Designing a nanobody against an RlpA-like protein

The target is an RlpA-like protein double-psi beta-barrel domain-containing protein from Hymenoscyphus.

Target sequence: MQFPECILATLALSLPLASAFSGKATFYEPNGLGSCGQQLTADSGTVALSRSHDGNCGRTVRVNLNGRSVTAKVADACSGCVSDGIDLTKSKFLELGGNTGTASLSVSWDFV

Starting nanobody, numbered sequentially like the target: EVQLVESGGGLVQAGGSLRLSCVASGITLSGRITAWYRQPPGNERDWVATIRPDGTEYADSVKGRFTVSRDNAKNTLYLQMNSLEPEDTATYYCWDNEEDIWGQGTLVTVSS

Folding the sequences together gives this model.
């Protein structure tokens, strides 16, 4: 009698929920060298993280809001962000559903 | 009690200048992301300018004419508006990212 491998697959599906962050997303328009060493623009498709998330240059985050999801590469530091707040390049903020009159979006995000 | 109180609005002729102030209480503006927004009569609110610990940013429509600054000793955010145009007529609001609060607004009317 084989033990069904389906039980092991079910356990693997339950693990990712514990690692998502919740915070505010704002937008910015970088024009110059970011803290990860790359030249950045408002269209770079990148994210700046707070200092509590230092050391993550080059990783990708997934940002979720209202059934929308965008990805952005970590390329900068946000010295004014609090805790799990993030600062998206303007293009990514708009893609997530913001506009230039939106001060912030309440998002969930995680490394992928 | 955290408050932001704008002042300095009024009637000004096109081509003129005006300086808006936003006095903060209950928070210290140094080290924060704070911004100016405006809402023209009958229209959506739109972004004007942001000040961050590491720089300032401006909407394209105001670049070269408006300057955002902060006086840490007075805990006050400023918006210097030069070369005003009738299209700059709006209620101007300051906003603080960390507390996600707005001031009550100050009306600027630019006559032709």
């Amino acid at each position: 009698m084989q033990f069904p491998e389906c039980i092991l697959a079910t356990l693997a599906l339950s693990l990712p929920l514990a690692s998502a962050f919740s915070g505010k997303a704002t937008f910015y328009e970088p024009n110059g060298l970011g803290s990860c060493g790359q030249q950045l623009t408002a269209d770079s498709g990148t994210v700046a993280l707070s200092r509590s998330h230092d050391g993550n240059c080059g990783r990708t985050v997934r940002v979720n809001l209202n059934g929308r999801s965008v990805t952005a590469k970590v390329a900068d530091a946000c010295s004014g962000c609090v805790s799990d707040g993030i600062d998206l390049t303007k293009s990514k903020f708009l893609e997530l559903g913001g506009n230039t009159g939106t001060a912030s979006l309440s998002v969930s995000w995680d490394f992928v | 009690e955290v408050q932001l109180v704008e002042s300095g609005g009024g009637l000004v002729q096109a081509g003129g200048s005006l300086r808006l102030s936003c006095v903060a209480s209950g928070i210290t503006l140094s080290g924060r992301i704070t911004a100016w927004y405006r809402q023209p009569p009958g229209n959506e609110r739109d972004w004007v300018a942001t000040i961050r610990p590491d720089g300032t940013e401006y909407a394209d429509s105001v670049k070269g004419r408006f300057t955002v600054s902060r006086d840490n000793a007075k805990n006050t955010l400023y918006l210097q508006m030069n070369s005003l145009e009738p299209e700059d007529t709006a209620t101007y609001y300051c906003w603080d990212n960390e507390e996600d609060i707005w001031g009550q607004g100050t009306l600027v009317t630019v006559s032709s």

Every structure and outcome here is computed rather than measured, and real binding may differ.

1. If you make I33Y and T34L in this binder, predicted binding goes up. In CDR1, I33 rests only against target G80. The longer tyrosine also reaches C78 and C81, and hydrogen-bonds to the target's T26, D87 and F27 backbone, while binder R52 gives up its own bond to that backbone. Position 34 makes no steady contact either way, so tyrosine is the likelier contributor, though untested alone. We keep both swaps.

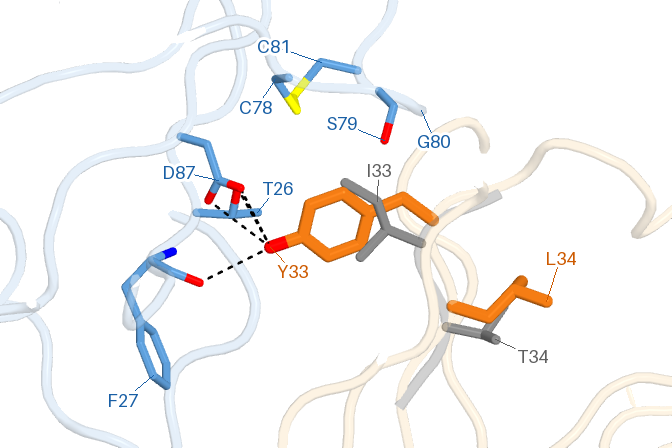
I33Y and T34L with target T26, F27, G80 and D87, showing old side chains in gray, new ones in orange and target residues in blue. Only one of the repeated predictions is pictured each time, with dashes for its possible hydrogen bonds; the discussion ignores those that don't recur across predictions.

2. Scoring Y58W with D100E places the variant below the best design so far in predicted binding. In CDR2, either ring at 58 only grazes target E29. In CDR3, either acid at 100 forms a salt bridge with target K24. The contacts don't explain the drop, and we take neither swap.

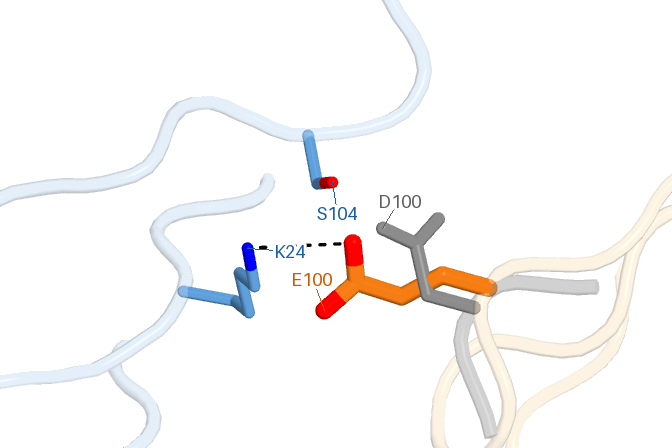
D100E with target K24 and S104.

3. The way I see it, G31Q, P53Q and E57N together are a large loss for predicted binding. In CDR1, Q31 loses glycine's faint touch on target G80. In CDR2, Q53 holds target S79 but lets go of G80, and the shorter N57 keeps its hydrogen bond to the target's E29 backbone but stops packing against Y28 and E29. A looser CDR2 may be the cost.

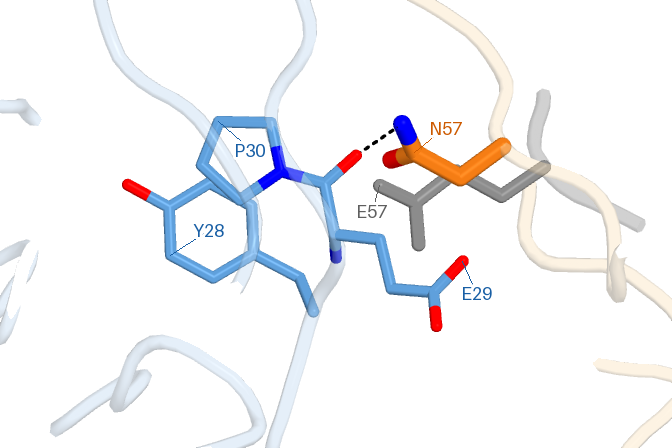
E57N with target Y28, E29 and P30.

4. Make R52L and P53L, and predicted binding falls sharply. The model can no longer place the binder reliably, so we can only reason from what is removed. In CDR2, R52 has a salt bridge with target D87, and P53 sits against target S79 and G80. Leucine offers neither arginine's charge nor proline's rigidity.

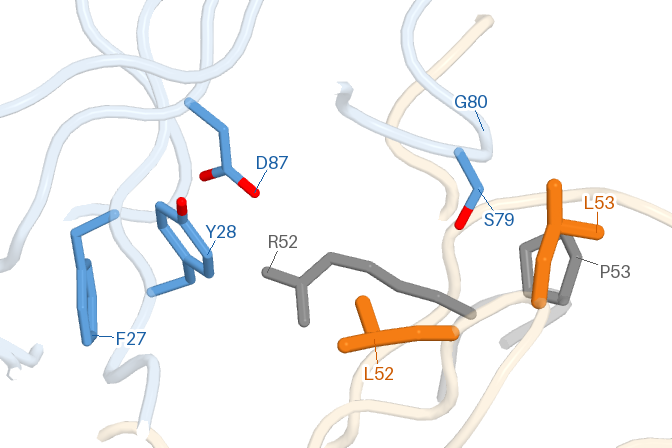
R52L and P53L laid onto the earlier design's pose, with target S79, G80 and D87.

5. Y33I, N97Y and D100E score above the best design so far in predicted binding. Back to isoleucine, position 33 loses its hydrogen bonds but keeps target G80 and C81. In CDR3, N97 only brushes target T26, whereas Y97 lies against K24, T26 and C81 and makes a backbone hydrogen bond with K24. I suspect this tyrosine takes over some of the surface the other one covered. E100 keeps the salt bridge to target K24. All three swaps go forward.

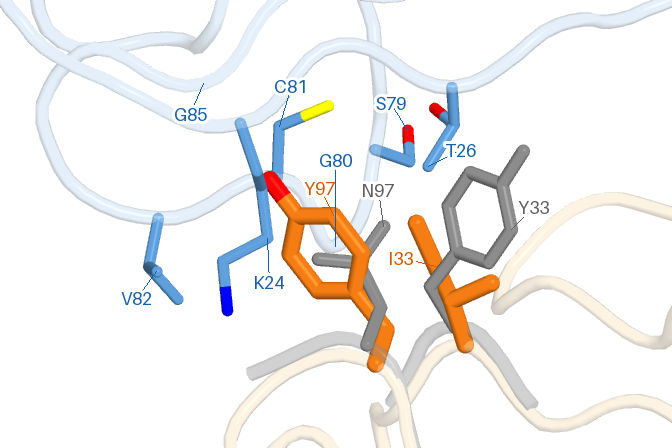
Y33I and N97Y with target K24, T26, G80 and C81.

6. I read R52L, D54T and E100D as a large predicted loss for binding, with no dependable pose. Leucine again removes the charge facing target D87. Threonine replaces a CDR2 aspartate that hydrogen-bonds to target S79, and the acid facing target K24 gets shorter. R52L is shared with variant 4, which makes it my main suspect.

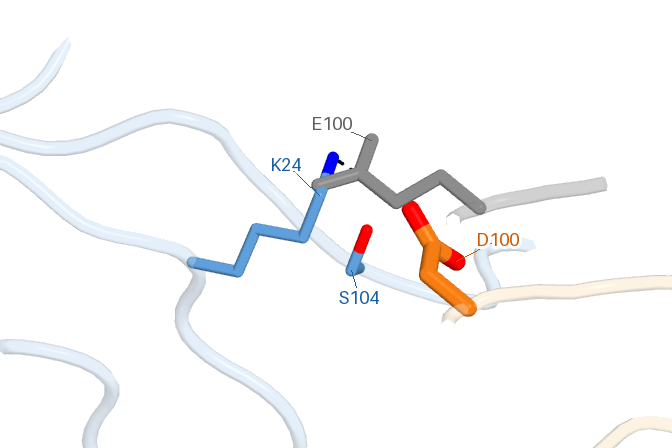
E100D with target K24 and S104.

7. If you make D54R, E98R and E100D, predicted binding stays about where it is. R54 trades the hydrogen bond to target S79 for a salt bridge with target D76. In CDR3, R98 keeps glutamate's backbone bond to target K24 and its contact with V82, neither of which needs an acid. D100 loses the K24 salt bridge. Gains and losses may cancel, and the best design so far stands.

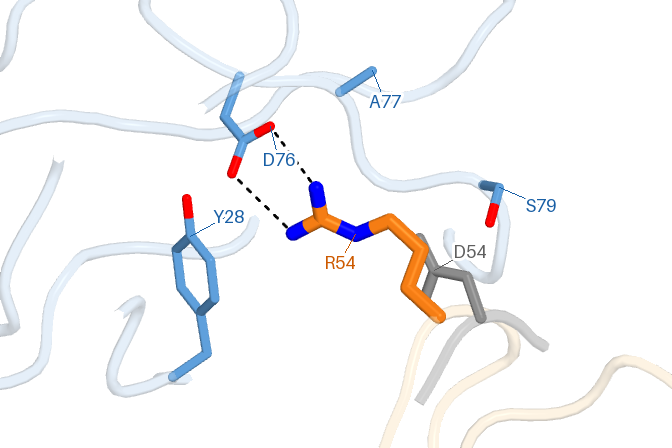
D54R with target D76 and S79.

8. Scoring puts R52M, D54M and W95S far below the best design so far in predicted binding, and the pose is uncertain. The methionines cannot reproduce the salt bridge to target D87 and are poor hydrogen-bond partners for target S79. Serine strips away the broad CDR3 ring lying over target A103 and S104. Any of these could matter.

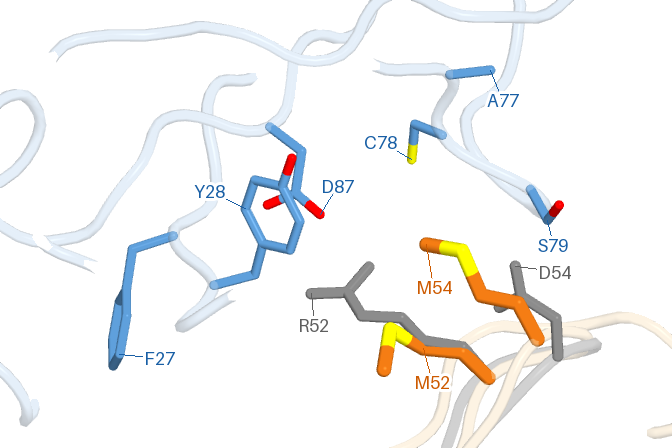
R52M and D54M laid onto the earlier design's pose, with target S79 and D87.

9. To my eye, G31D, G55R and E57F are a gain for predicted binding. In CDR2, G55 has no steady contact, but R55 forms a salt bridge with target D76 and a hydrogen bond to the A77 backbone. F57 gives up glutamate's bond to the target's E29 backbone and settles against Y28 and P30, ring-shaped residues that suit an aromatic partner. D31, like glycine, only skims target G80. The CDR2 swaps look like the source of the gain, though neither is isolated. We carry all three forward.

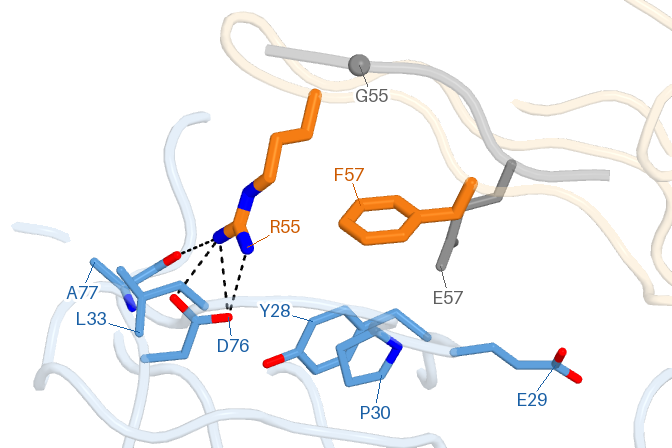
E57F and G55R with target Y28, P30, D76 and A77.

10. Put in R52P, D54N and R55K, and predicted binding drops steeply, leaving no trustworthy pose. Proline removes the salt bridge to target D87 and constrains the loop. The other swaps are milder: asparagine could still bond to target S79, and lysine could pair with D76. I lean toward position 52 as the cause.

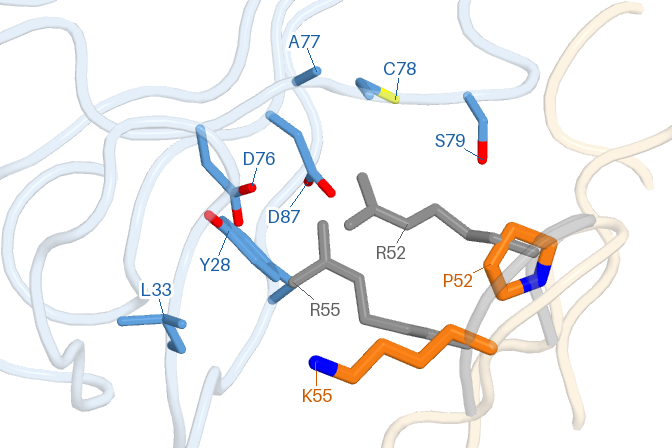
R52P and R55K laid onto the earlier design's pose, with target D76, A77 and D87.

11. R52N, R55L and W95E rank far below the best design so far in predicted binding. The model settles on no clear arrangement. The arginines that pair with target D87 and D76 both become neutral, and an acid replaces the ring covering target A103 and S104. That plausibly weakens both CDR2 and CDR3.

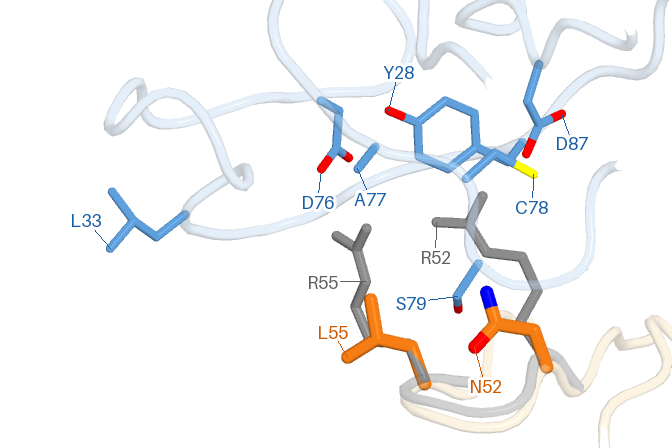
R52N and R55L laid onto the earlier design's pose, with target D76 and D87.

12. As I see it, D54R, Y97L and E100D are a large loss for predicted binding, without a reliable pose. Variant 7 tolerates the first and last of these, which points toward Y97L. Leucine lacks the ring that spans target K24, T26, C81 and V82, and the hydroxyl to bond with the V82 backbone. But R54 now neighbours binder R55, and the two might compete for target D76.

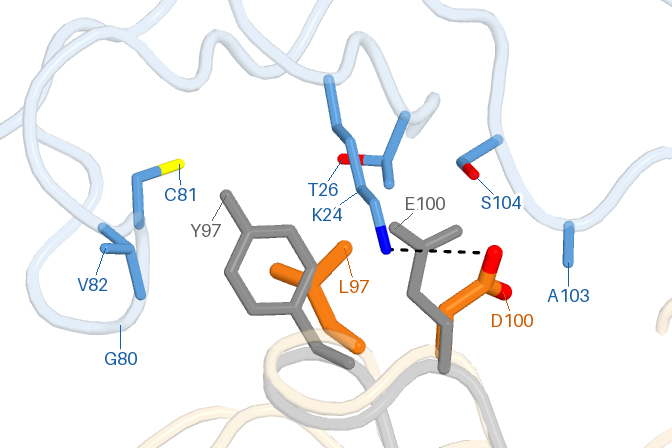
Y97L and E100D with target K24, T26, C81 and V82.

13. If you make R52E, F57Y and Y58T, predicted binding goes far down and the placement becomes doubtful. Glutamate would face target D87 with a like charge, so repulsion is a reasonable guess. Y57 retains a ring for target Y28 and P30, and T58 replaces a residue that hardly meets target E29, so those swaps seem less disruptive.

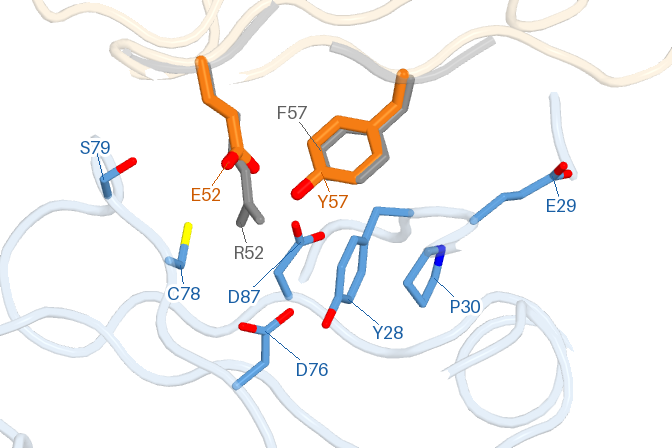
R52E and F57Y laid onto the earlier design's pose, with target Y28, P30 and D87.

14. Scoring P53G with D54Y places the pair below the best design so far in predicted binding. Glycine loses proline's snug fit against target S79 and G80, just brushing S79. Y54 drops the hydrogen bond to S79 and finds no steady partner. Binder R55 also loses its bond to the target's A77 backbone, perhaps because the loop is more flexible.

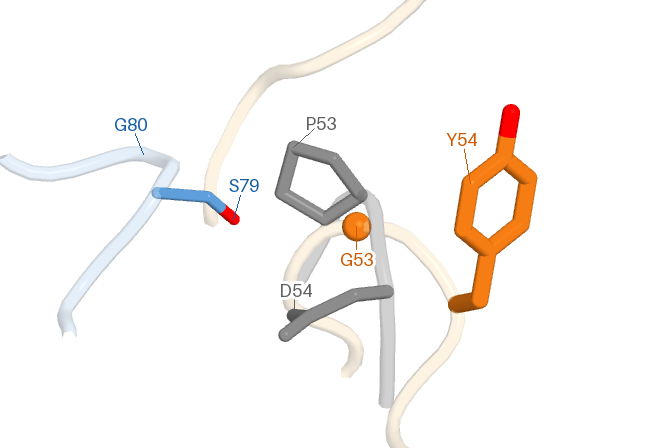
P53G and D54Y with target S79 and G80.

15. I take I33S, R52Y and F57L to be a large predicted loss for binding. The small S33 loses target C81 and scarcely reaches G80. Y52 hydrogen-bonds to target D87, but without arginine's charge or its contact with C78. L57 keeps target Y28 and loses P30. In this company, at least, a neutral bond to D87 does not seem enough.

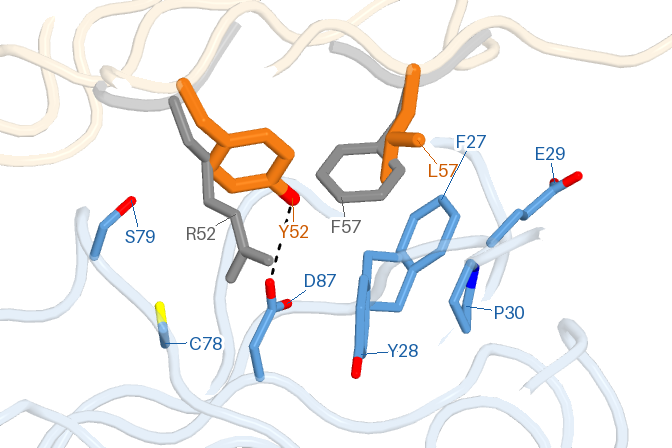
R52Y and F57L with target Y28, P30, C78 and D87.

16. Make R55H, Y97K and E100L, and predicted binding falls a long way, with no convincing pose. Histidine is shorter and mostly neutral, a weaker partner for target D76. Lysine replaces the ring beside target K24 with a like charge, while leucine removes the acid that pairs with K24 and bonds to S104. Binder R52 is intact, so it evidently cannot hold the modelled interface alone.

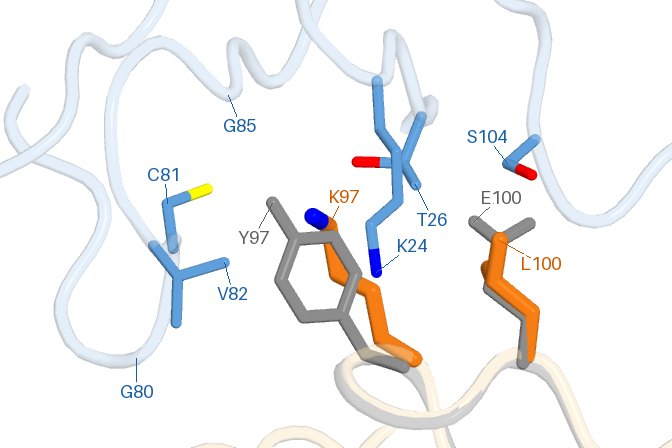
Y97K and E100L laid onto the earlier design's pose, with target K24, V82 and S104.

17. D54L, R55N and E100Y score far below the best design so far in predicted binding, and the model cannot dock the variant with confidence. Leucine's side chain cannot hydrogen-bond to target S79, and the other swaps remove the charges paired with target D76 and K24. Losing these polar links together is the likely problem.

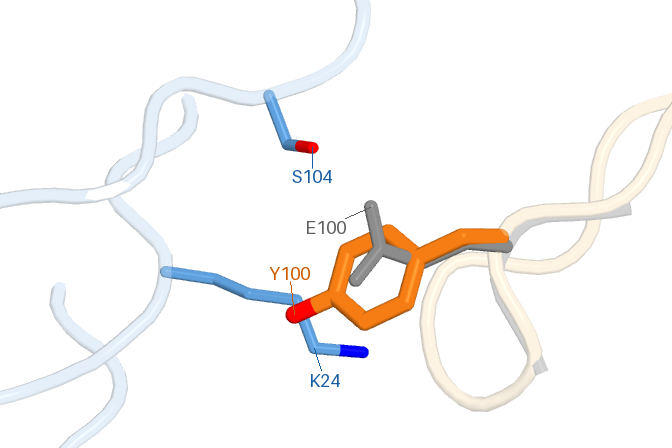
E100Y laid onto the earlier design's pose, with target K24 and S104.

18. The way I see it, R52N, R55Y and F57L are a large loss for predicted binding. The short N52 makes no steady contact, Y55 merely grazes target A77 and D87, and L57 again holds target Y28 without P30. The salt bridges to target D87 and D76 are both gone, which probably explains much of the fall.

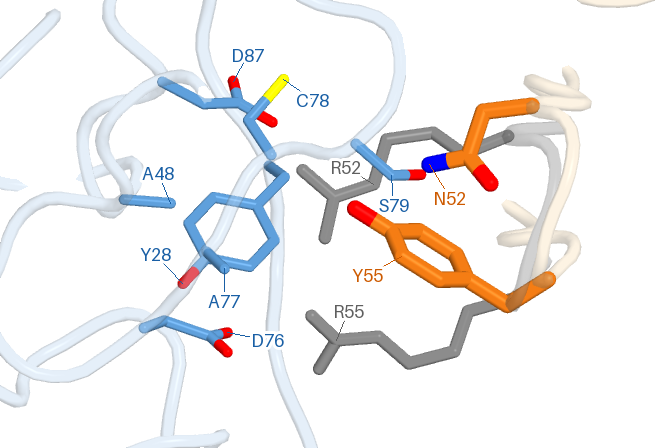
R52N and R55Y with target D76, A77 and D87.

The best design overall is variant 9, predicted to bind far better than the start. It carries G31D, T34L, G55R, E57F, N97Y and D100E, and its modelled interface is confident.

Final sequence: EVQLVESGGGLVQAGGSLRLSCVASGITLSDRILAWYRQPPGNERDWVATIRPDRTFYADSVKGRFTVSRDNAKNTLYLQMNSLEPEDTATYYCWDYEEEIWGQGTLVTVSS

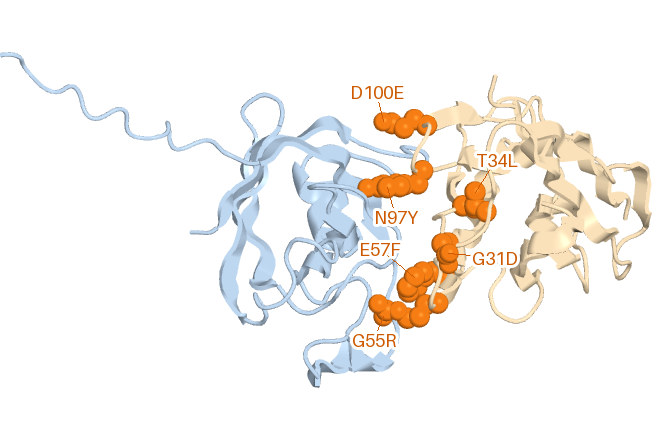
The final complex, target in pale blue and binder in pale orange, with side chains that differ from the start as orange spheres.

So what does this target want? In CDR2, the predictions favor arginines at 52 and 55, facing target D87 and D76. Every variant replacing R52 fares far worse, although each carries other swaps too. They also favor proline at 53 against target S79 and G80, aspartate at 54 bonding to S79, and an aromatic ring at 57 against Y28 and P30.

In CDR3, they favor tyrosine at 97 across target K24, T26, C81 and V82, glutamate at 100 reaching K24, and tryptophan at 95 over A103 and S104. In CDR1, isoleucine at 33 suffices beside target G80 and C81 when binder Y97 is present. Framework residues Y37, R45, D46, W47 and W102 chiefly meet the target's T100 to A103 loop, but are never varied. Binder positions 31 and 34 show little or no contact.

The predictions argue against neutralizing or reversing the charges that face target D87, D76 and K24, trading away the binder's rings at 57, 95 and 97, and replacing its proline at 53. Since the swaps always come in groups, each preference remains an inference.